The antibody covered a mostly helical patch of fungal ergosterol biosynthetic protein 28. Several arginines studded this surface, which also included a histidine, a leucine, a proline and a short polar loop between helices.

The target sequence: MVLSSSWIPDDGLLPKWLLFVSVLSIFNTAQAYARPLALTRRVYNQAAHEVTPLTSRMFGCWTLVSAVVRLYAAYHIRNPVVFGLLAWTFGIAWVHYFTELFVFRSARLLGPALSPVIVATTSLVWMYSTADYYIGAKAFL

The starting antibody Fv, with its heavy and light variable domains: VH: QVQLVQSGAEVKKPGASVKVSCKAFGYTFTDYYMHWVRQAPGQGLEWVGWINPNSGETRYAQKFQGRVTMTRDTSISTAYMELSRLRSDDTAVYYCARALDPSLDAFDSWGQGTMVTVSS VL: DIQMTQSPSSVSASVGDRVTIACQASQYTEYEVNWYQQRPGKAPQLLIYADDILASGVPSRFSGSGSGTDFTLTINSLQPEDFATYYCQQEYDGTTTFGGGTKLEIK

Predicted structure:
């Protein structure tokens, strides 16, 4: 039986950040199912009429998949395959929110959708900066 | 405070067009959808359509499709509704209303209404 | 298209009474219902949104409830200023529908 910090990853700050982000994403999934329009229409607030209860649940499923990957990565950060999969979750999120902000314009530039772009960018930069420490990742470039 | 100020009453003949304006005060005009709702004398409320002032995108009730055009001028925070080929049954008070954020379906601010009378 | 059926079309009640106004959607949509109060000669005012949330400045004697296709507005302890017409409203698939209205007469 593990005594004190067994629930909290102890291999640097990045795994703690991943745990935090995954918990928030699980909460977002719960919100997408409990009140399907409230959260998701605030995110896509320039195309709110295109957001349906089904769209919100699909958004929730996507964020849940991302949360599961990030949660596993928080406890397996030194596994290069998991590290790569983690990068994909932030990369996909970055592309999605960037295109909704600037290409499809389904969200206001200075609105809730900007936060995920900042989180994804920060997380990817952090992963790049620590890749040598965790996985020896010169191969990522 | 949020305030919507509409243009004055209009009297039109059948077959003419009317353009009603709605000037917004006290909030960022482009952040909220604008709806138009009408009420014939002694009757209930009838939704006409909405415009997204940021993009200019519109949606109209099927009854008005082809006769109504909603536009806006973001430089003066003003929305417009134009109804063409007027009939006597278009006689009503026309309201603009702001949609509540984050729900587009609750109207938390209303204009004073514009009476449009269609008579020969 | 959603149709919203309000009942009753009018009701007479005394000050202090409890009044319930019903609204029924023609199909289940998962969307929420809003309620408006319109006094004679005035624009409507938002009373309740998202089924049960009171708009700013609305007295606590008003409440909303409902699920599925059946929604209600309840006024506890009716006051003289509550004389008005009440409308329910729902959005579905980017379009909006109002109920026919319920006129509340105080006697």
């Amino acid at each position: 039986m593990v005594l004190s910090s067994s629930w909290i990853p102890d291999d640097g700050l990045l795994p703690k950040w991943l745990l935090f982000v995954s918990v928030l994403s699980i909460f977002n999934t719960a919100q997408a199912y409990a009140r399907p329009l409230a959260l998701t229409r605030r995110v896509y607030n320039q195309a709110a009429h295109e957001v349906t209860p089904l769209t919100s649940r699909m958004f929730g499923c996507w964020t849940l998949v991302s949360a599961v990957v990030r949660l596993y990565a928080a406890y397996h950060i030194r596994n290069p395959v998991v590290f790569g999969l983690l990068a994909w979750t932030f990369g996909i999120a970055w592309v999605h929110y960037f295109t909704e902000l600037f290409v499809f314009r389904s969200a206001r530039l200075l609105g809730p959708a900007l936060s995920p772009v900042i989180v994804a960018t920060t997380s990817l930069v952090w992963m790049y900066s620590t890749a040598d420490y965790y996985i020896g990742a010169k191969a990522f470039l | 405070q949020v305030q919507l100020v509409q243009s004055g009453a209009e009297v039109k003949k059948p077959g003419a067009s009317v353009k009603v304006s709605c000037k917004a005060f006290g909030y960022t005009f482009t952040d909220y959808y604008m709806h138009w709702v009408r009420q014939a004398p002694g009757q209930g409320l009838e939704w006409v359509g909405w415009i997204n002032p940021n993009s200019g995108e519109t949606r109209y009730a099927q009854k008005f499709q082809g006769r109504v055009t909603m536009t806006r001028d973001t430089s003066i925070s003003t929305a417009y509704m134009e109804l063409s080929r007027l009939r006597s049954d278009d006689t009503a008070v026309y309201y603009c209303a702001r949609a509540l954020d984050p729900s587009l379906d609750a109207f938390d601010s209303w204009g004073q209404g514009t009476m449009v009378t269609v008579s020969s | 298209d959603i149709q919203m059926t309000q009942s009753p079309s009018s009701v007479s009640a005394s000050v202090g009474d409890r009044v319930t106004i019903a609204c029924q959607a023609s199909q289940y949509t998962e969307y929420e219902v809003n309620w408006y109060q319109q006094r004679p000669g005035k624009a409507p005012q938002l009373l309740i949104y998202a089924d049960d949330i009171l708009a700013s400045g609305v007295p606590s004697r008003f409440s909303g409830s409902g699920s599925g296709t059946d929604f209600t507005l309840t006024i506890n302890s009716l006051q003289p200023e509550d004389f008005a017409t009440y409308y329910c409203q729902q959005e579905y698939d980017g379009t909006t529908t109002f109920g026919g209205g319920t006129k509340l007469e105080i006697k």

All structures and binding outcomes here were computed, and none was measured in an experiment. Residues are numbered sequentially along each chain, not by an antibody scheme. Antibody residues are labelled heavy or light, and each mutant was built on the best design so far and compared with it.

## Light E32Q + A50T

Light Glu32, in CDR-L1, formed a salt bridge with target Arg35, while light Ala50, in CDR-L2, grazed the same arginine. Changing them to glutamine and threonine left predicted affinity about level, and the starting design was kept.

Light Gln32 only brushed target Leu37, and light Thr50 had no lasting contact. The salt bridge had gone at no evident cost, which suggested that it was dispensable here.

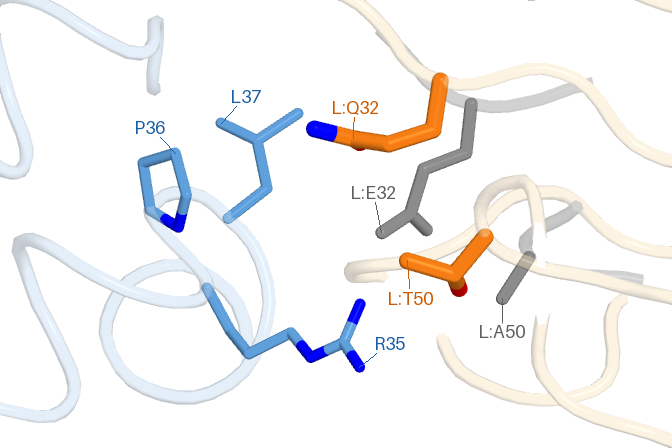
Light E32Q + A50T beside target Arg35, Pro36 and Leu37, with old side chains in gray, new ones in orange and target residues in blue. These views use one predicted model apiece and draw its polar contacts as dashes; only those that persist from model to model count as bonds in the text.

## Heavy N54T

In CDR-H2, heavy Asn54 hydrogen-bonded to Gln46 in the target's loop and rested against it. Threonine was predicted to be tolerated, but brought no gain and was not adopted.

Heavy Thr54 kept the packing without the hydrogen bond, so contact from a small side chain may have been enough.

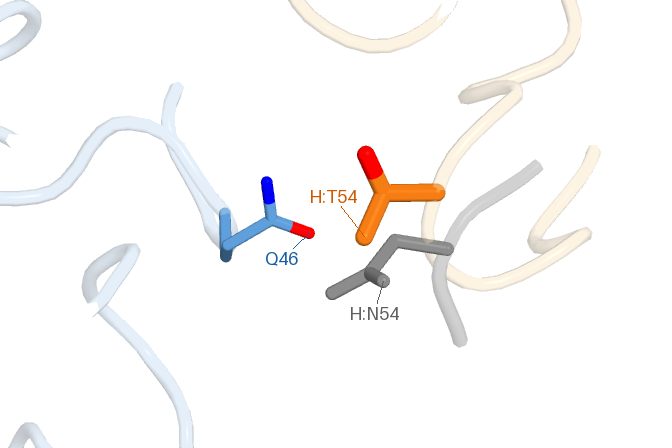
Heavy N54T next to target Gln46.

## Heavy T30H + Y33F

Both mutations fell in CDR-H1, where heavy Thr30 skimmed target Gln46 and heavy Tyr33 lay against target His49. The predicted effect was neutral, and neither was carried forward.

Heavy His30 still skimmed Gln46, while heavy Phe33, lacking the hydroxyl, made only faint contact with target Asn45 and His49. Elsewhere, heavy Asp101 settled against target Arg42, perhaps offsetting the looser ring.

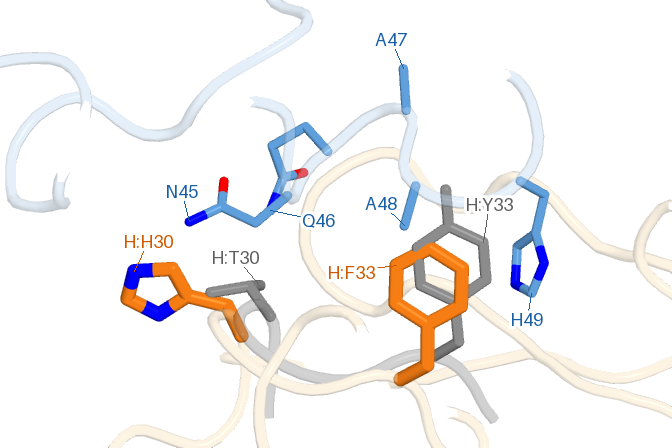
Heavy T30H + Y33F along the target stretch from Asn45 to His49.

## Heavy L104Y + light Y31E

Heavy Leu104, in CDR-H3, had no consistent partner, whereas light Tyr31, in CDR-L1, leaned on target Leu37 and Pro53. With tyrosine and glutamate in their respective places, predicted affinity fell, and the pair was dropped.

Heavy Tyr104 just reached target Arg35 and Ala38, and light Glu31 grazed target Leu37 and Arg41. Heavy Ser103 gained hydrogen bonds to the backbone of target Leu37 and Ala38. Swapping an aromatic ring for a charge over a nonpolar patch was a plausible cause of the loss, though neither mutation was tried alone.

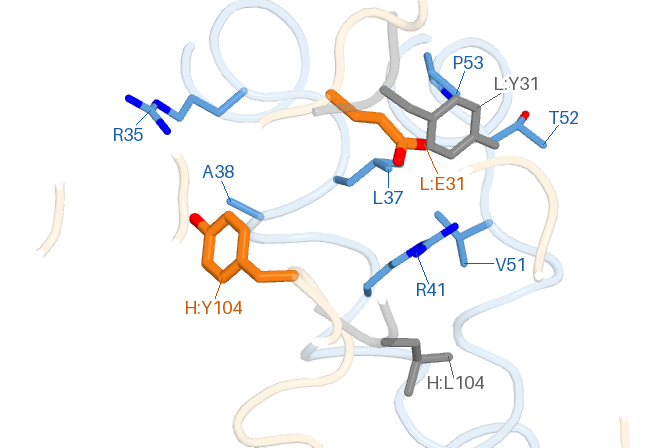
Heavy L104Y + light Y31E with target residues including Arg35, Leu37, Ala38, Arg41 and Pro53.

## Light D93Y

Light Asp93 sat in CDR-L3 with no stable hold on the target. The tyrosine mutant was superior by the score and became the best design so far.

Light Tyr93 packed against target Thr52. Its large ring probably spanned a gap that the short aspartate could not, burying part of the threonine.

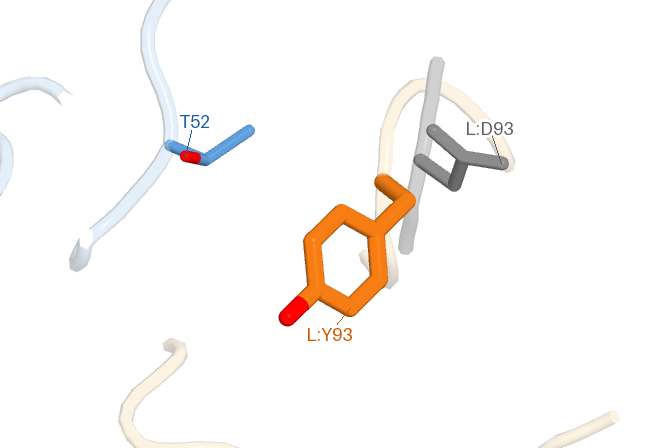
Light D93Y beside target Thr52.

## Heavy D105E

Heavy Asp105, in CDR-H3, made no persistent contact with the target. Lengthening it to glutamate hardly moved predicted affinity, so aspartate stayed.

Heavy Glu105 did form a salt bridge with target Arg41. The cost of stripping water from the charges and ordering a longer side chain may have cancelled the attraction.

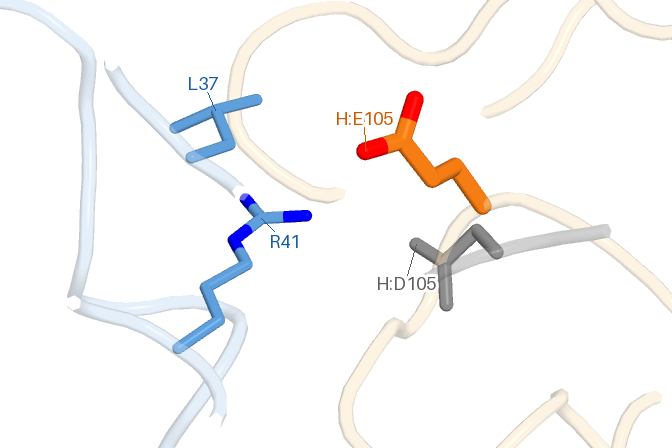
Heavy D105E with target Leu37 and Arg41.

## Light E30D

Light Glu30, in CDR-L1, lay against target Pro53 and paired with the charge of target Arg57. Shortening it to aspartate was predicted to be damaging, and glutamate was retained.

Light Asp30 kept both interactions. Farther off, heavy Leu104 gained packing with target Ala48, and heavy Pro102 lost its packing with target Asn45. The shorter acid may have shifted the antibody, but the contacts gave no clear explanation.

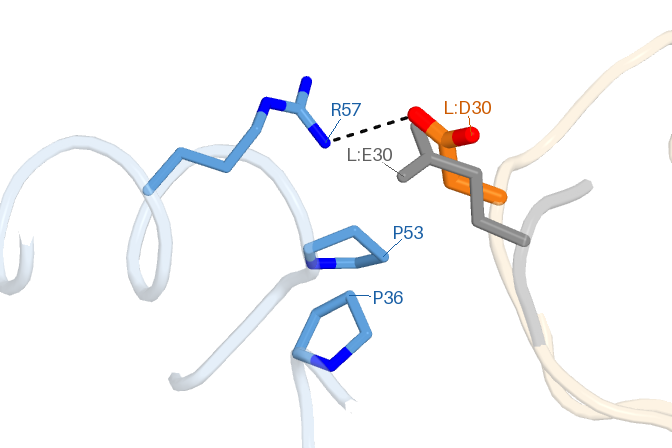
Light E30D near target Pro36, Pro53 and Arg57.

## Heavy P102G

Heavy Pro102, in CDR-H3, rested on target Asn45. Replacing it with glycine was expected to enhance affinity, and this mutation joined light D93Y in the best design so far.

Heavy Gly102 only brushed target Arg41 and Arg42, but new contacts appeared around it. The backbone of heavy Thr30 hydrogen-bonded to target Gln46, heavy Tyr33 packed against target Ala48, and heavy Asp101 formed a salt bridge with target Arg108. Removing the rigid ring likely let the loop relax and the heavy chain seat itself better.

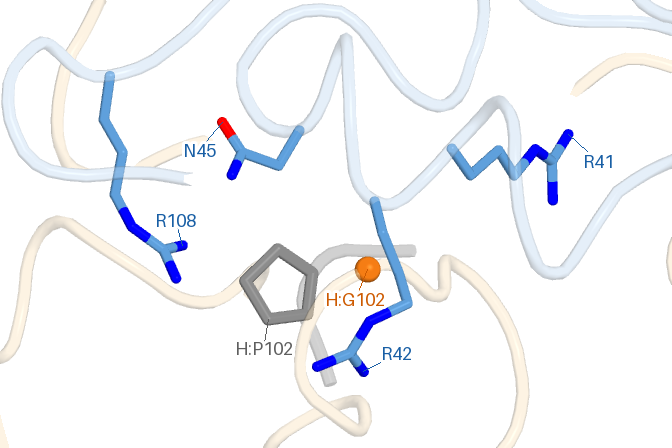
Heavy P102G among target Arg41, Arg42, Asn45 and Arg108.

## Light G94S

Light Gly94, in CDR-L3, had no regular target partner. Serine made no appreciable difference to the score and was not taken up.

Light Ser94 hydrogen-bonded to the backbone of target His49, and heavy Tyr33 gained packing with that histidine. A new hydrogen bond often just replaces one to water, which may have been the case here.

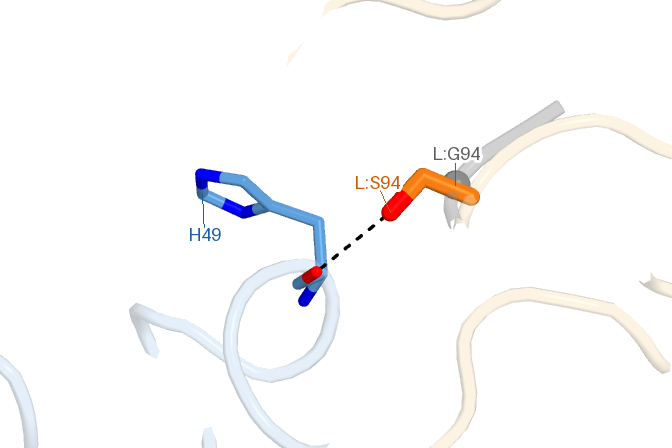
Light G94S next to target His49.

## Light I53K

In CDR-L2, light Ile53 made glancing contact with target Arg35. Lysine was predicted to be tolerated without benefit, leaving the best design so far unchanged.

Light Lys53 put a positive charge close to the arginine. Its flexibility and the surrounding water presumably softened the repulsion.

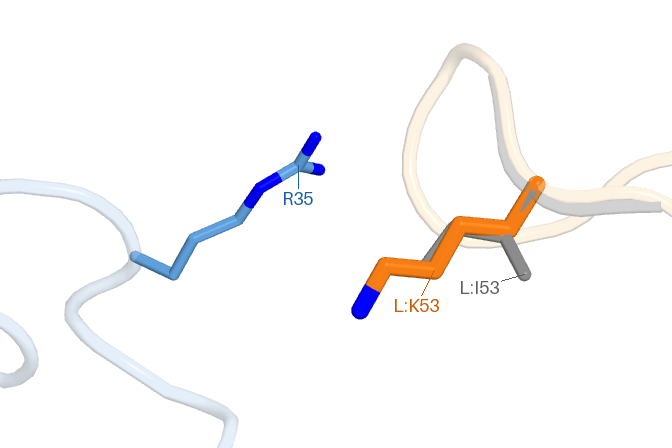
Light I53K beside target Arg35.

## Heavy T30R

Heavy Thr30 now hydrogen-bonded to target Gln46 through its backbone. With arginine there, predicted affinity held steady, and threonine remained in the design.

Heavy Arg30 kept only a marginal contact with the glutamine. As with the earlier histidine, the side chain at this position seemed to matter little.

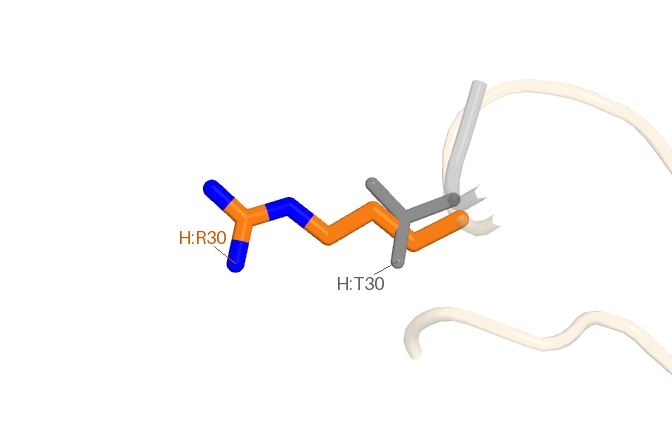
Heavy T30R, with no target residue near enough to be drawn.

## Heavy G102E

Heavy Gly102 sat just within reach of target Arg41 and Arg42. The predicted effect of glutamate was negative, so glycine was kept.

Despite the positive charges nearby, heavy Glu102 made no salt bridge and merely grazed Arg42. Since both proline and glutamate trailed glycine, the position probably favored minimal bulk or a backbone shape that glycine adopts most easily.

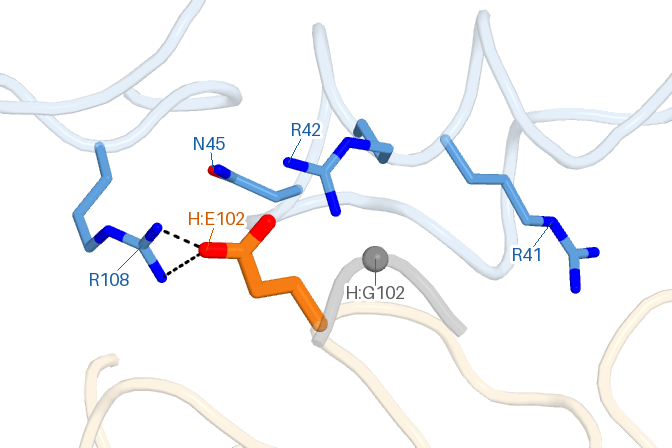
Heavy G102E with target Arg41, Arg42, Asn45 and Arg108.

## Heavy N52S

Heavy Asn52, in CDR-H2, hydrogen-bonded to both the backbone and side chain of target Gln46. The serine mutant was roughly equal by the score and went no further.

Heavy Ser52 lost steady contact with the target, but heavy Tyr33 packed against target His49 and hydrogen-bonded to its backbone. Those gains may have compensated.

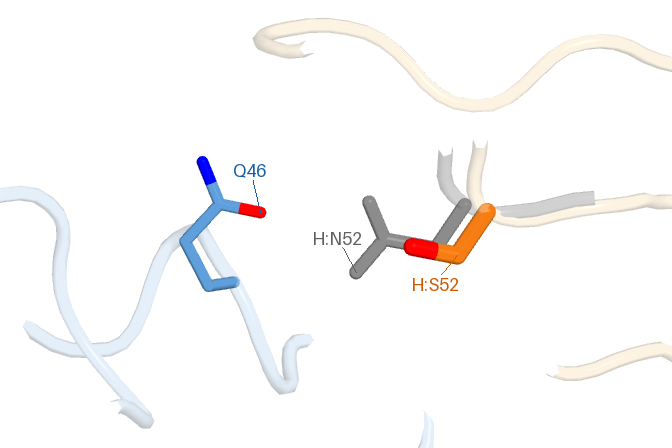
Heavy N52S near target Gln46.

## Light A50R + T96L

By this stage the backbone of light Ala50 hydrogen-bonded to target Arg35, while light Thr96, in CDR-L3, had no sustained contact. With arginine and leucine at these positions, predicted affinity rose, and both mutations were carried forward.

Light Arg50 preserved the backbone bond and added packing against target Ala38. Light Leu96 still did not engage the target, so any contribution from it was probably indirect. This mutant alone could not separate the two effects.

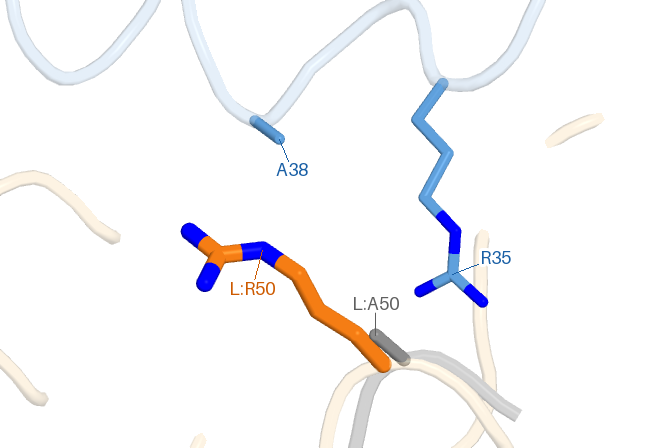
Light A50R with target Arg35 and Ala38.

## Light R50A + I53K

Light Arg50 contacted target Arg35 and Ala38, and light Ile53 skimmed Arg35. Restoring alanine and introducing lysine had a neutral predicted effect, so the best design so far stood.

Light Ala50 kept the backbone bond but lost the packing, and light Lys53 again lay near the charge of Arg35. This mutant differed from the earlier light I53K mutant only by light T96L, yet it matched a better design. That pointed to the leucine as the likelier source of the preceding gain, although no target contact explained it.

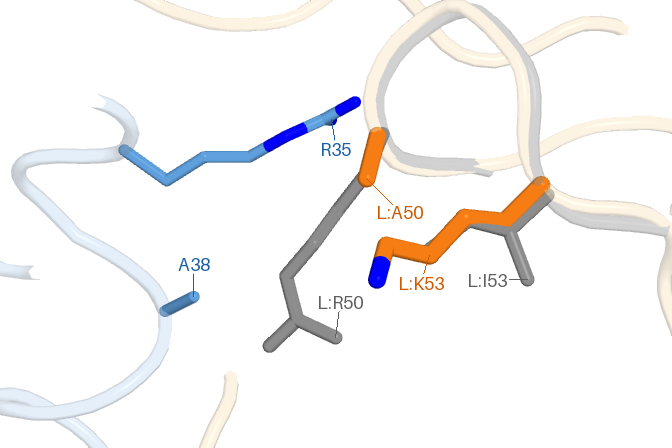
Light R50A + I53K beside target Arg35 and Ala38.

## Heavy T30L + light E91W

Heavy Thr30 had its backbone bond to target Gln46, and light Glu91, in CDR-L3, formed a salt bridge with target Arg41. The mutant carrying leucine and tryptophan was far inferior by the score and was discarded.

Heavy Leu30 kept the backbone bond, while light Trp91 gave up the salt bridge and lay against target His49. Heavy Tyr33 moved from target Ala48 to His49, heavy Leu104 met Ala48, heavy Asn52 lost a hydrogen bond to Gln46, and the backbone of heavy Asp31 gained one to target Arg108. Because heavy position 30 had accepted other residues, the bulky, uncharged tryptophan was the likelier cause, though it was never tested alone.

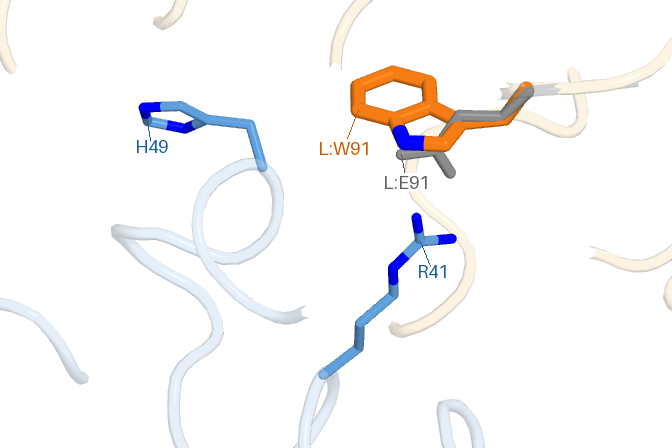
Light E91W with target Arg41 and His49.

## The final design and what the target wants

The best design overall combined heavy P102G with light A50R + D93Y + T96L. It was far superior to the start by the score, and its interface was predicted with confidence.

Its sequence: VH: QVQLVQSGAEVKKPGASVKVSCKAFGYTFTDYYMHWVRQAPGQGLEWVGWINPNSGETRYAQKFQGRVTMTRDTSISTAYMELSRLRSDDTAVYYCARALDGSLDAFDSWGQGTMVTVSS VL: DIQMTQSPSSVSASVGDRVTIACQASQYTEYEVNWYQQRPGKAPQLLIYRDDILASGVPSRFSGSGSGTDFTLTINSLQPEDFATYYCQQEYYGTLTFGGGTKLEIK

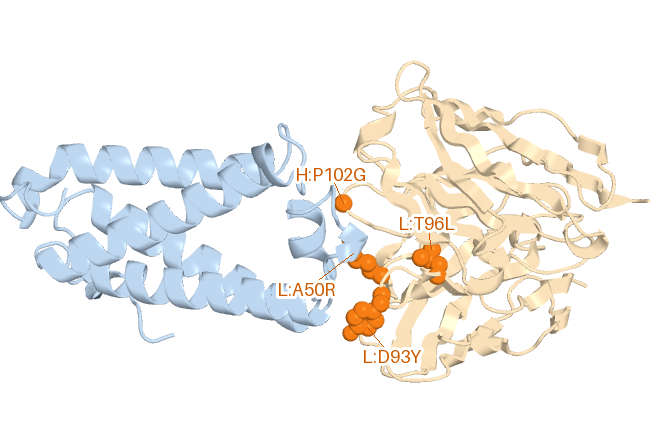
The whole final complex, with the target in pale blue, the antibody in pale orange and side chains that differ from the start as orange spheres.

The predictions favored a binder that met the target's arginines with well-placed acids. Light Glu91 paired with target Arg41, heavy Asp31 and Asp101 with target Arg108, and light Glu30 with target Arg57, where glutamate outperformed aspartate. They also favored aromatic rings, with light Tyr31 over target Leu37 and Pro53 and light Tyr93 on target Thr52. Heavy Tyr33 and Trp50 met target His49, while small polar residues at heavy positions 52 and 54 sufficed near target Gln46. Glycine was preferred at heavy position 102, and probably leucine at light position 96, both apparently acting indirectly.

The changes to avoid were proline or glutamate at heavy position 102 and a shorter acid at light position 30. Paired mutations also argued against a charge in place of light Tyr31 or a bulky ring in place of light Glu91. An extra salt bridge or hydrogen bond did not by itself ensure higher predicted affinity.